# Designing a minibinder against thiol peroxidase

The target is thiol peroxidase, an enzyme that reduces peroxides.

Target sequence: MATITLQGNPIETNGNLPKTGEKAPDFSLAAIDLSRKSLADFEGKNLILNIFPSVDTGTCAASVKNFNKEAASLENTTILCISRDLPFAQSRFCGAEGIENVIMLSDYATGEFGKNYGLEITSGPLTGLHSRAIVIINTAGNVIYTEQVTETVNEPNYETALKAL

The site lies mostly on loops. The target's Leu86, Phe88 and Tyr108 form one hydrophobic patch, and its Pro125, Gly128 and Leu129 form another. It also presents polar side chains, including Ser54, Asp56, Arg84, Asp85, Arg92 and Glu120.

The binder is an 85-residue helical protein that meets this surface mainly with its first two helices.

Starting design: SPIDAVFRRIEELAEEEDEKSNFIAFYFLAQLFLYFEDLGDRENLRRVREILEKMKENPNMRKVIEKYFGEAAKEVERRLKEILN

All structures and changes in binding described here come from computation, and none has been measured. Each mutant is built on and compared with the reference, the best design up to that point. Swaps always refer to binder residues.

## Val6Glu, Ile24Phe and Phe28Tyr

This mutant is more likely to bind than the starting design, by the model. In helix 2, Phe24 keeps isoleucine's contacts with the target's Gly128 and Leu129 and also reaches Arg84. Tyr28 still rests on the target's Leu86 and Tyr108 while adding hydrogen bonds to the backbone of Arg84 and Tyr108. In helix 1, Glu6 gives up valine's contacts with the target's Leu86 and Phe88 but hydrogen-bonds to Tyr108.

A broader ring and an added hydroxyl plausibly suit this partly polar surface, though no swap can be credited alone. All three enter the reference.

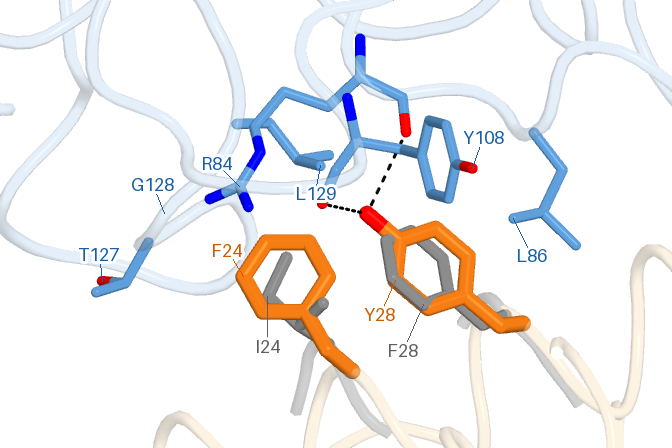
Ile24Phe and Phe28Tyr near the target's Arg84, Leu86, Tyr108 and Leu129, with old side chains gray, new ones orange and target residues blue. Only one of the repeated predictions is pictured each time, with dashes for its possible hydrogen bonds; the text counts only contacts that most of the models share.

## Glu6Ala, Gln31Glu and Tyr35Leu

Together these swaps are predicted to be strongly deleterious, and the model cannot place the binder reliably. In the reference, Glu6 bonds to the target's Tyr108, and Tyr35 lies against its Phe88. Gln31, in helix 2, hydrogen-bonds to the target's Asp85 and the backbone of Leu86. Glutamate would replace a hydrogen-bond donor with a negative charge beside an aspartate, a likely problem, although the other swaps may contribute.

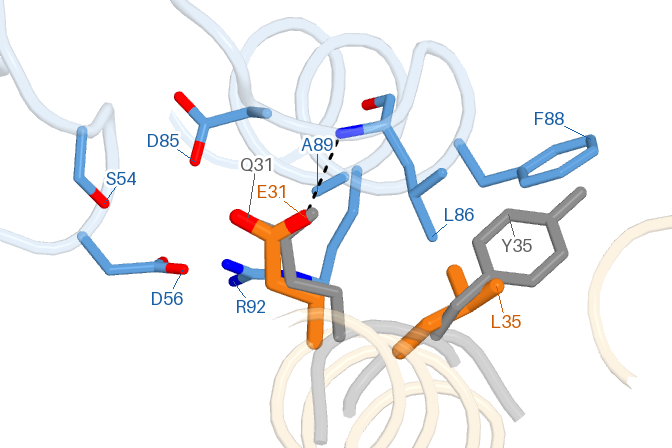
Gln31Glu and Tyr35Leu with the target's Asp56, Asp85, Leu86 and Phe88.

## Phe23Asp

This single swap is expected to hurt badly, leaving no dependable binding arrangement. Phe23, in helix 2, only grazes the target's Pro125 and Thr127, so lost contacts hardly explain the result. A charge may be costly beside this nonpolar loop, or aspartate may destabilize the helix.

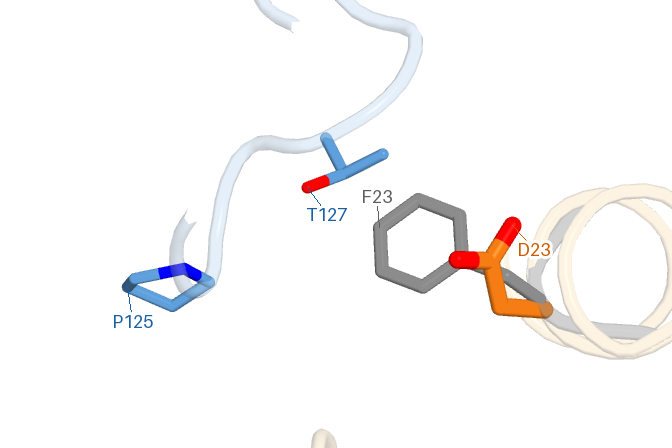
Phe23Asp, overlaid on the reference pose, beside the target's Pro125 and Thr127.

## Phe23Asp, Phe24His and Asp38Arg

By the model, this combination is far less likely to bind, and its position on the target is unresolved. Histidine puts a more polar ring where Phe24 covers the target's Arg84, Gly128 and Leu129. Arginine brings a like charge toward the target's Arg92, which Asp38 only brushes. Since Phe23Asp is so damaging alone, little can be learned about its companions.

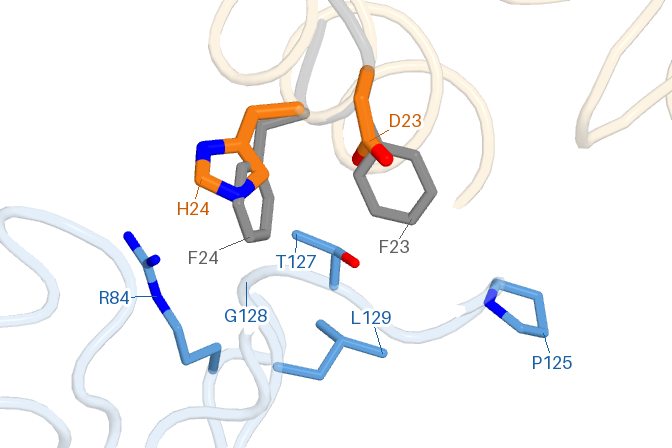
Phe24His and Phe23Asp, superimposed on the reference pose, with the target's Arg84, Pro125, Gly128 and Leu129.

## Tyr28Pro

Proline here is predicted to be highly deleterious, and no convincing complex emerges. It removes the ring that lies on the target's Leu86 and Tyr108, along with the hydroxyl that bonds to the target backbone. Lacking a backbone NH, proline probably also distorts helix 2, which carries most of the interface.

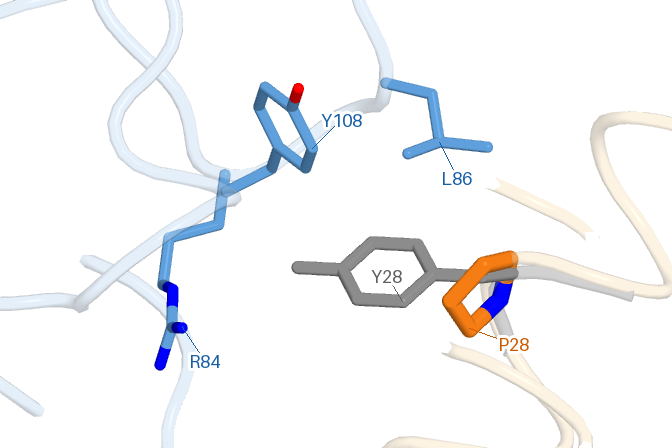
Tyr28Pro, laid onto the reference pose, with the target's Arg84, Leu86 and Tyr108.

## Phe24Trp and Tyr68Met

The pair is expected to hurt severely, with the binder's placement left uncertain. Tryptophan may be too bulky for the space Phe24 occupies against the target's Arg84, Gly128 and Leu129. Methionine also removes the helix 4 ring that touches the target's Pro125, so the two effects cannot be separated.

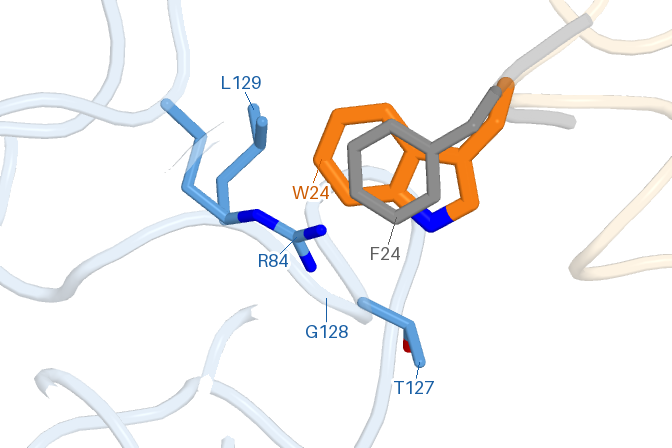
Phe24Trp near the target's Arg84, Thr127, Gly128 and Leu129.

## Ile3Phe and Gln31Arg

This mutant is much less likely to bind, by the model, which finds no trustworthy way to dock it. Ile3, in helix 1, sits against the target's Phe88, where a ring could be crowded. Arginine might seem a good partner for the target's Asp85, but it is longer than Gln31 and may not fit the same hydrogen bonds. Either swap could be responsible.

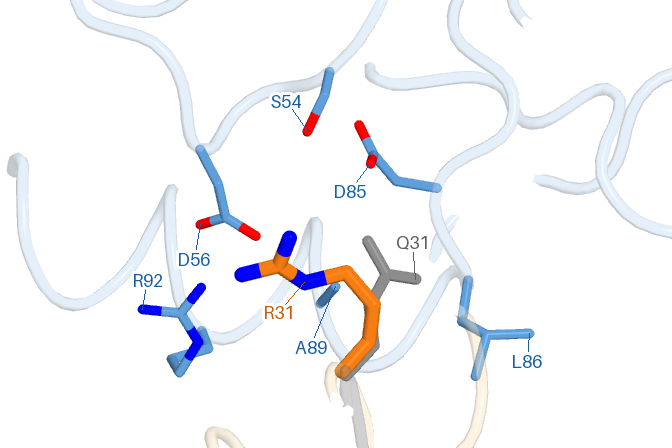
Gln31Arg, overlaid on the reference pose, among the target's Asp56, Asp85, Leu86 and Arg92.

## Glu17Asp and Leu34Gly

These swaps are predicted to be beneficial. Binder residue 17 lies in a loop and has no persistent target contact in either form. In helix 2, the binder's Leu34 leans on the target's Arg92, whereas Gly34 hydrogen-bonds to that arginine through its backbone. The binder's Asp38 also regains a salt bridge to it.

Glycine usually destabilizes helices, but removing the side chain may let the arginine approach. Neither swap is tested alone, and both join the reference.

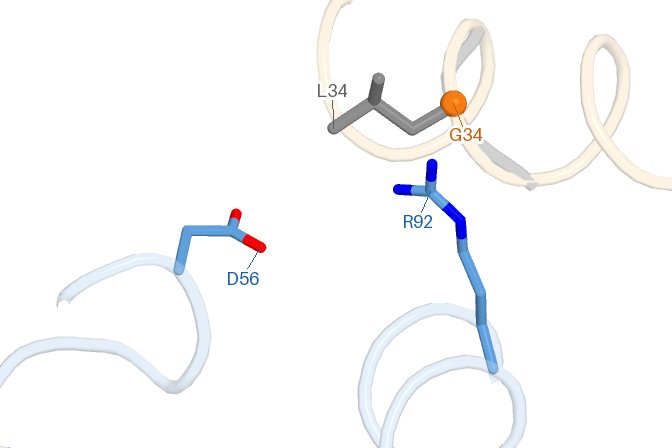
Leu34Gly with the target's Asp56 and Arg92.

## Pro2Val, Gln31Ile and Gly34Tyr

A large penalty is predicted: these swaps are deleterious enough that no reliable complex forms in the model. Pro2, at the start of helix 1, contacts the target's Leu34. Isoleucine cannot make the side-chain hydrogen bonds of Gln31, and tyrosine adds bulk where Gly34 meets the target's Arg92. Their separate costs are unknown.

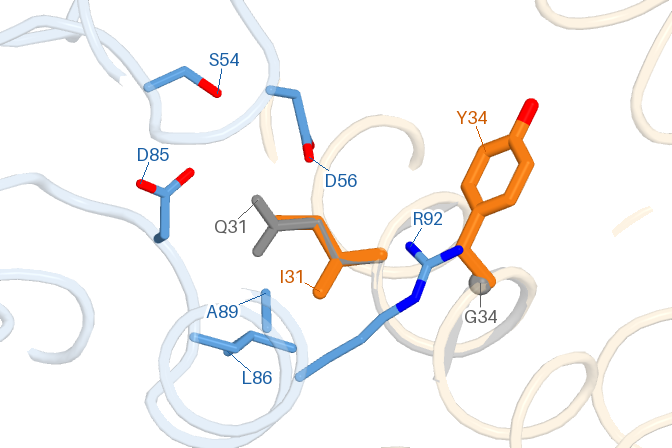
Gln31Ile and Gly34Tyr, superimposed on the reference pose, with the target's Asp85, Leu86 and Arg92.

## Tyr27Phe

Removing this hydroxyl is expected to help. Tyr27, in helix 2, hydrogen-bonds to the target's Ser54 and Asp85 and touches Leu129. Phe27 loses both bonds but rests against the target's Ser54 and Leu129. An interface hydrogen bond must repay the cost of stripping water from its partners, and these perhaps do not. Phe27 is carried forward.

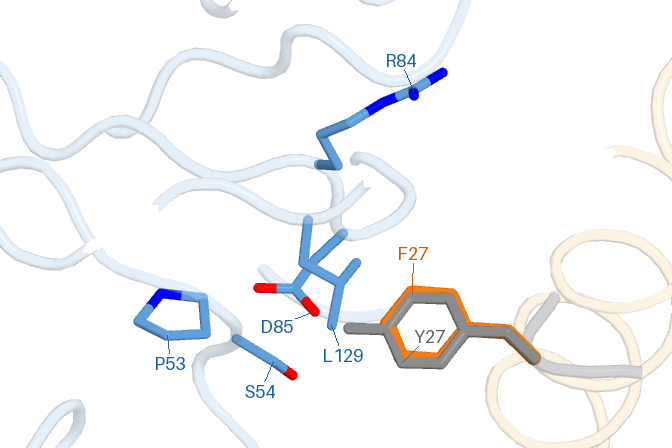
Tyr27Phe among the target's Ser54, Asp85 and Leu129.

## Glu6Phe

This swap is predicted to be roughly neutral. Glu6 now lies against the target's Leu86 and Tyr108, and phenylalanine extends that coverage to the target's Leu34 and Phe88. However, the binder's Arg9 loses a hydrogen bond to the target's Tyr108 backbone and a contact with Ala109, while escaping the like charge of Arg84. Gains and losses may cancel. The reference keeps Glu6.

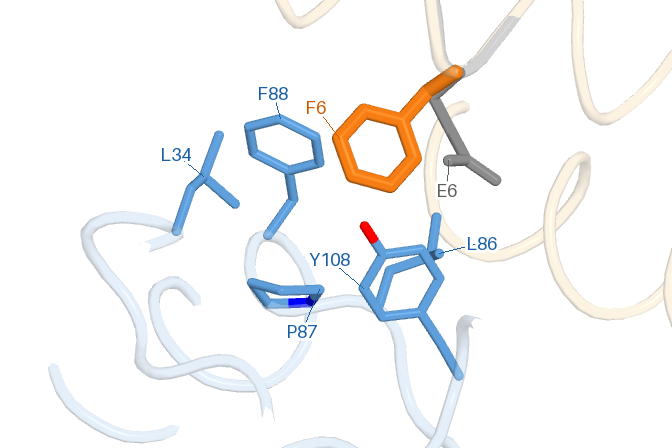
Glu6Phe with the target's Leu34, Leu86, Phe88 and Tyr108.

## Gln31Met and Asp38Thr

The model makes this mutant far less likely to bind and gives it no settled position. In the current reference, Gln31 hydrogen-bonds to the target's Asp56, Asp85 and Leu86 backbone, while Asp38 forms a salt bridge with its Arg92. Methionine lacks the amide and threonine lacks the charge, so two sets of polar interactions are removed at once.

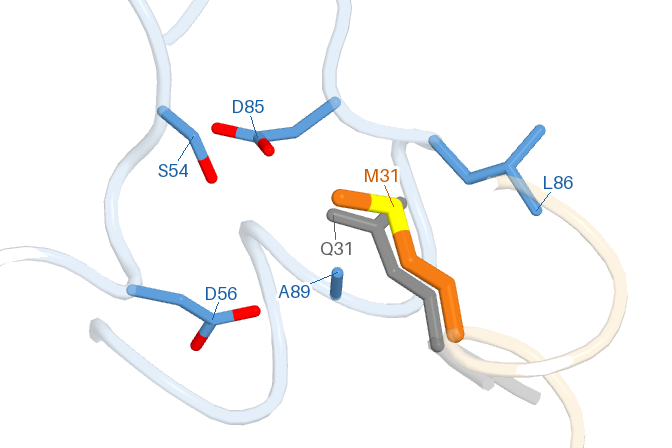
Gln31Met near the target's Asp56, Asp85 and Leu86.

## Gln31Met

On its own, this swap is also expected to hurt greatly, again without a credible bound structure. The previous result therefore needs no contribution from Asp38Thr. Methionine is close to glutamine in size, which suggests that filling the space is insufficient. The target's Asp56, Asp85 and Leu86 backbone appear to need an amide that can both donate and accept hydrogen bonds.

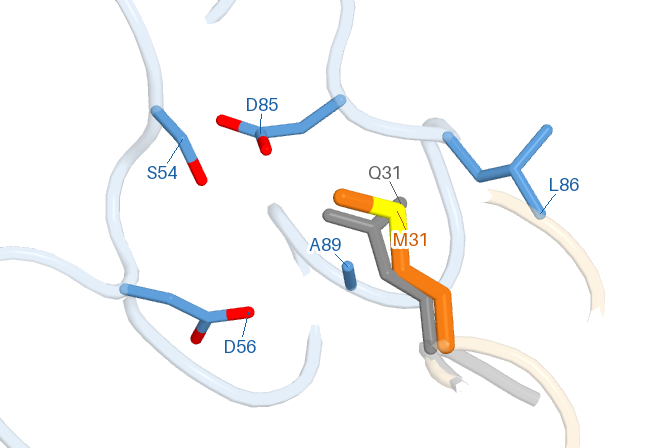
Gln31Met with the target's Ser54, Asp56, Asp85, Leu86 and Ala89.

## Phe24Gln and Tyr28Glu

Replacing both rings is predicted to be strongly deleterious. Gln24 loses the target's Gly128 and Leu129 and only skims Arg84 and Tyr108. Glu28 still touches the target's Leu86 but loses tyrosine's backbone hydrogen bonds and its packing against Tyr108. Elsewhere, Phe27 picks up the target's Asp85, while Gly34 loses its bond to Arg92. These flexible polar side chains seem poor substitutes for broad nonpolar surfaces.

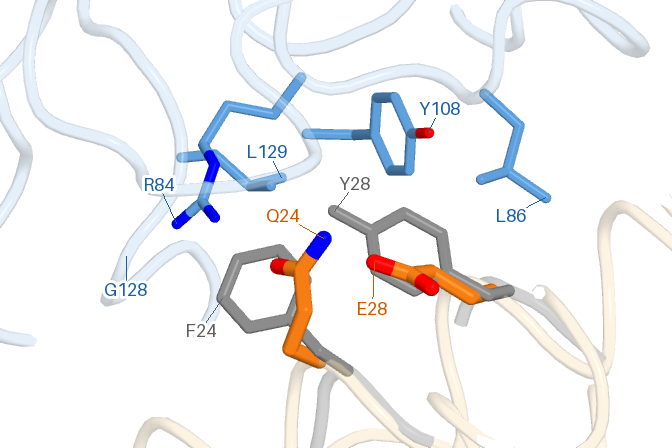
Tyr28Glu and Phe24Gln with the target's Arg84, Leu86, Tyr108, Gly128 and Leu129.

## Glu6Val, Asp38Glu and Tyr68Ile

This mutant is more likely to bind, by the model. Val6, the original residue, touches the target's Leu86 but not Tyr108. Glu38 lies against the target's Arg92 without aspartate's salt bridge, and Ile68 has only slight contact with its Pro125. The binder's Lys20 gains a contact with the target's Gly128, while Arg9, Tyr28 and Gly34 each lose a hydrogen bond.

The contacts do not explain the gain. Glutamate's greater helix propensity may contribute, but no swap is isolated. All three pass into the reference.

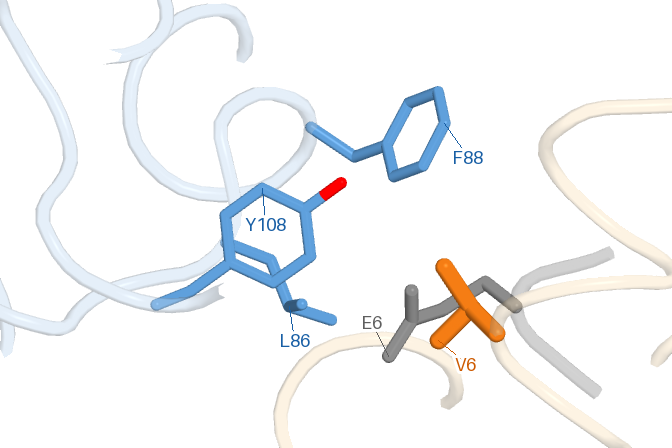
Glu6Val near the target's Leu86, Phe88 and Tyr108.

## Lys20Asn

Asparagine here is expected to hurt. Lys20, early in helix 2, forms a salt bridge with the target's Glu120 and touches Gly128, though it also sits near the positive Lys115. Asn20 exchanges all this for a hydrogen bond to the target's Thr127 backbone. The salt bridge is apparently worth more than relief from the nearby like charge.

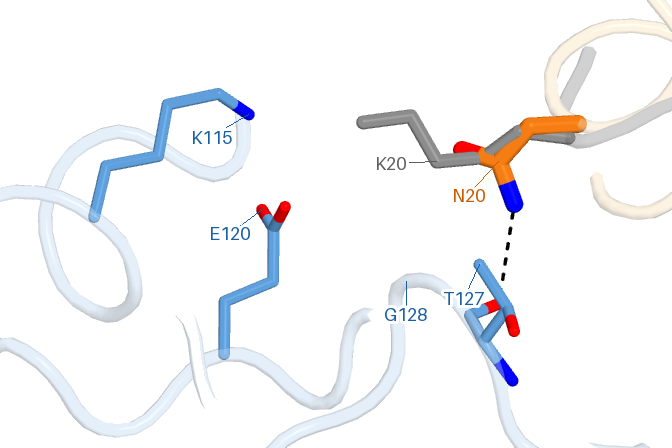
Lys20Asn with the target's Lys115, Glu120, Thr127 and Gly128.

## Ile3Val, Phe23Ile and Phe24Leu

These smaller hydrophobic residues are predicted to be about neutral together. Val3 keeps the contact with the target's Phe88. Ile23 loses the target's Leu129 and just reaches Pro125 and Thr127, while Leu24 retains only Arg84. Meanwhile, Tyr28 gains a hydrogen bond to the target's Arg84, and Lys20 touches Thr127 but nears Arg84's like charge.

Compared with the earlier polar swaps, this suggests that nonpolar character matters more than aromaticity at binder positions 23 and 24. The reference is unchanged.

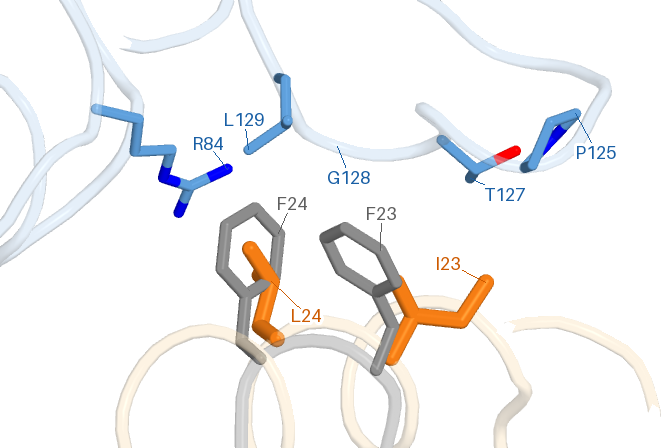
Phe24Leu and Phe23Ile with the target's Arg84, Pro125, Thr127, Gly128 and Leu129.

## The final design

The best design overall is the reference produced by Glu6Val, Asp38Glu and Tyr68Ile. It differs from the start by Glu17Asp, Ile24Phe, Tyr27Phe, Phe28Tyr, Leu34Gly, Asp38Glu and Tyr68Ile. By the model, it is far more likely to bind than the starting design, and its interface is predicted with confidence.

Final sequence: SPIDAVFRRIEELAEEDDEKSNFFAFFYLAQLFGYFEELGDRENLRRVREILEKMKENPNMRKVIEKIFGEAAKEVERRLKEILN

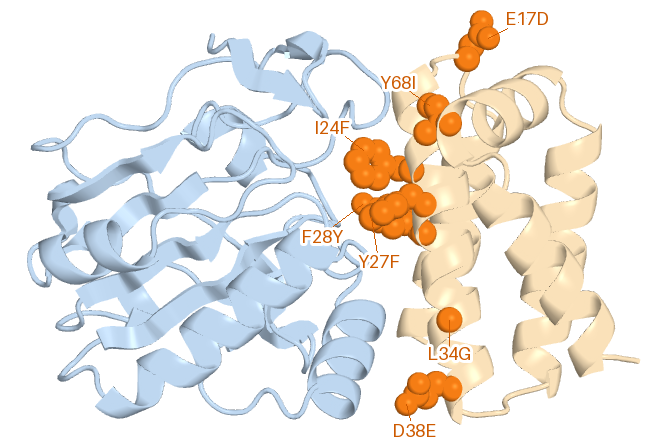
The final complex, with the target pale blue, the binder pale orange and side chains that differ from the start as orange spheres.

## What this target wants from a binder

The predictions favor an interface carried by helix 2, with Gln31 bonding to the target's Asp56, Asp85 and Leu86 backbone. Every mutant replacing this glutamine fares far worse, although only methionine is tested alone.

Around it, they favor nonpolar residues at binder positions 23 and 24, phenylalanine over tyrosine at 27, and Tyr28 against the target's Leu86 and Tyr108. The binder's Pro2, Ile3, Val6, Leu32 and Tyr35 cover the target's Leu34, Leu86 and Phe88, with position 6 accepting varied side chains. At the edges, Lys20 pairs with the target's Glu120, while Gly34 and an acidic residue 38 accompany gains near its Arg92.

The predictions argue most directly against aspartate at binder position 23, proline at 28, methionine at 31 and asparagine at 20. Combined swaps also caution against polar or oversized residues at 24 and glutamate at 28. Extra contacts or hydrogen bonds do not by themselves improve predicted binding.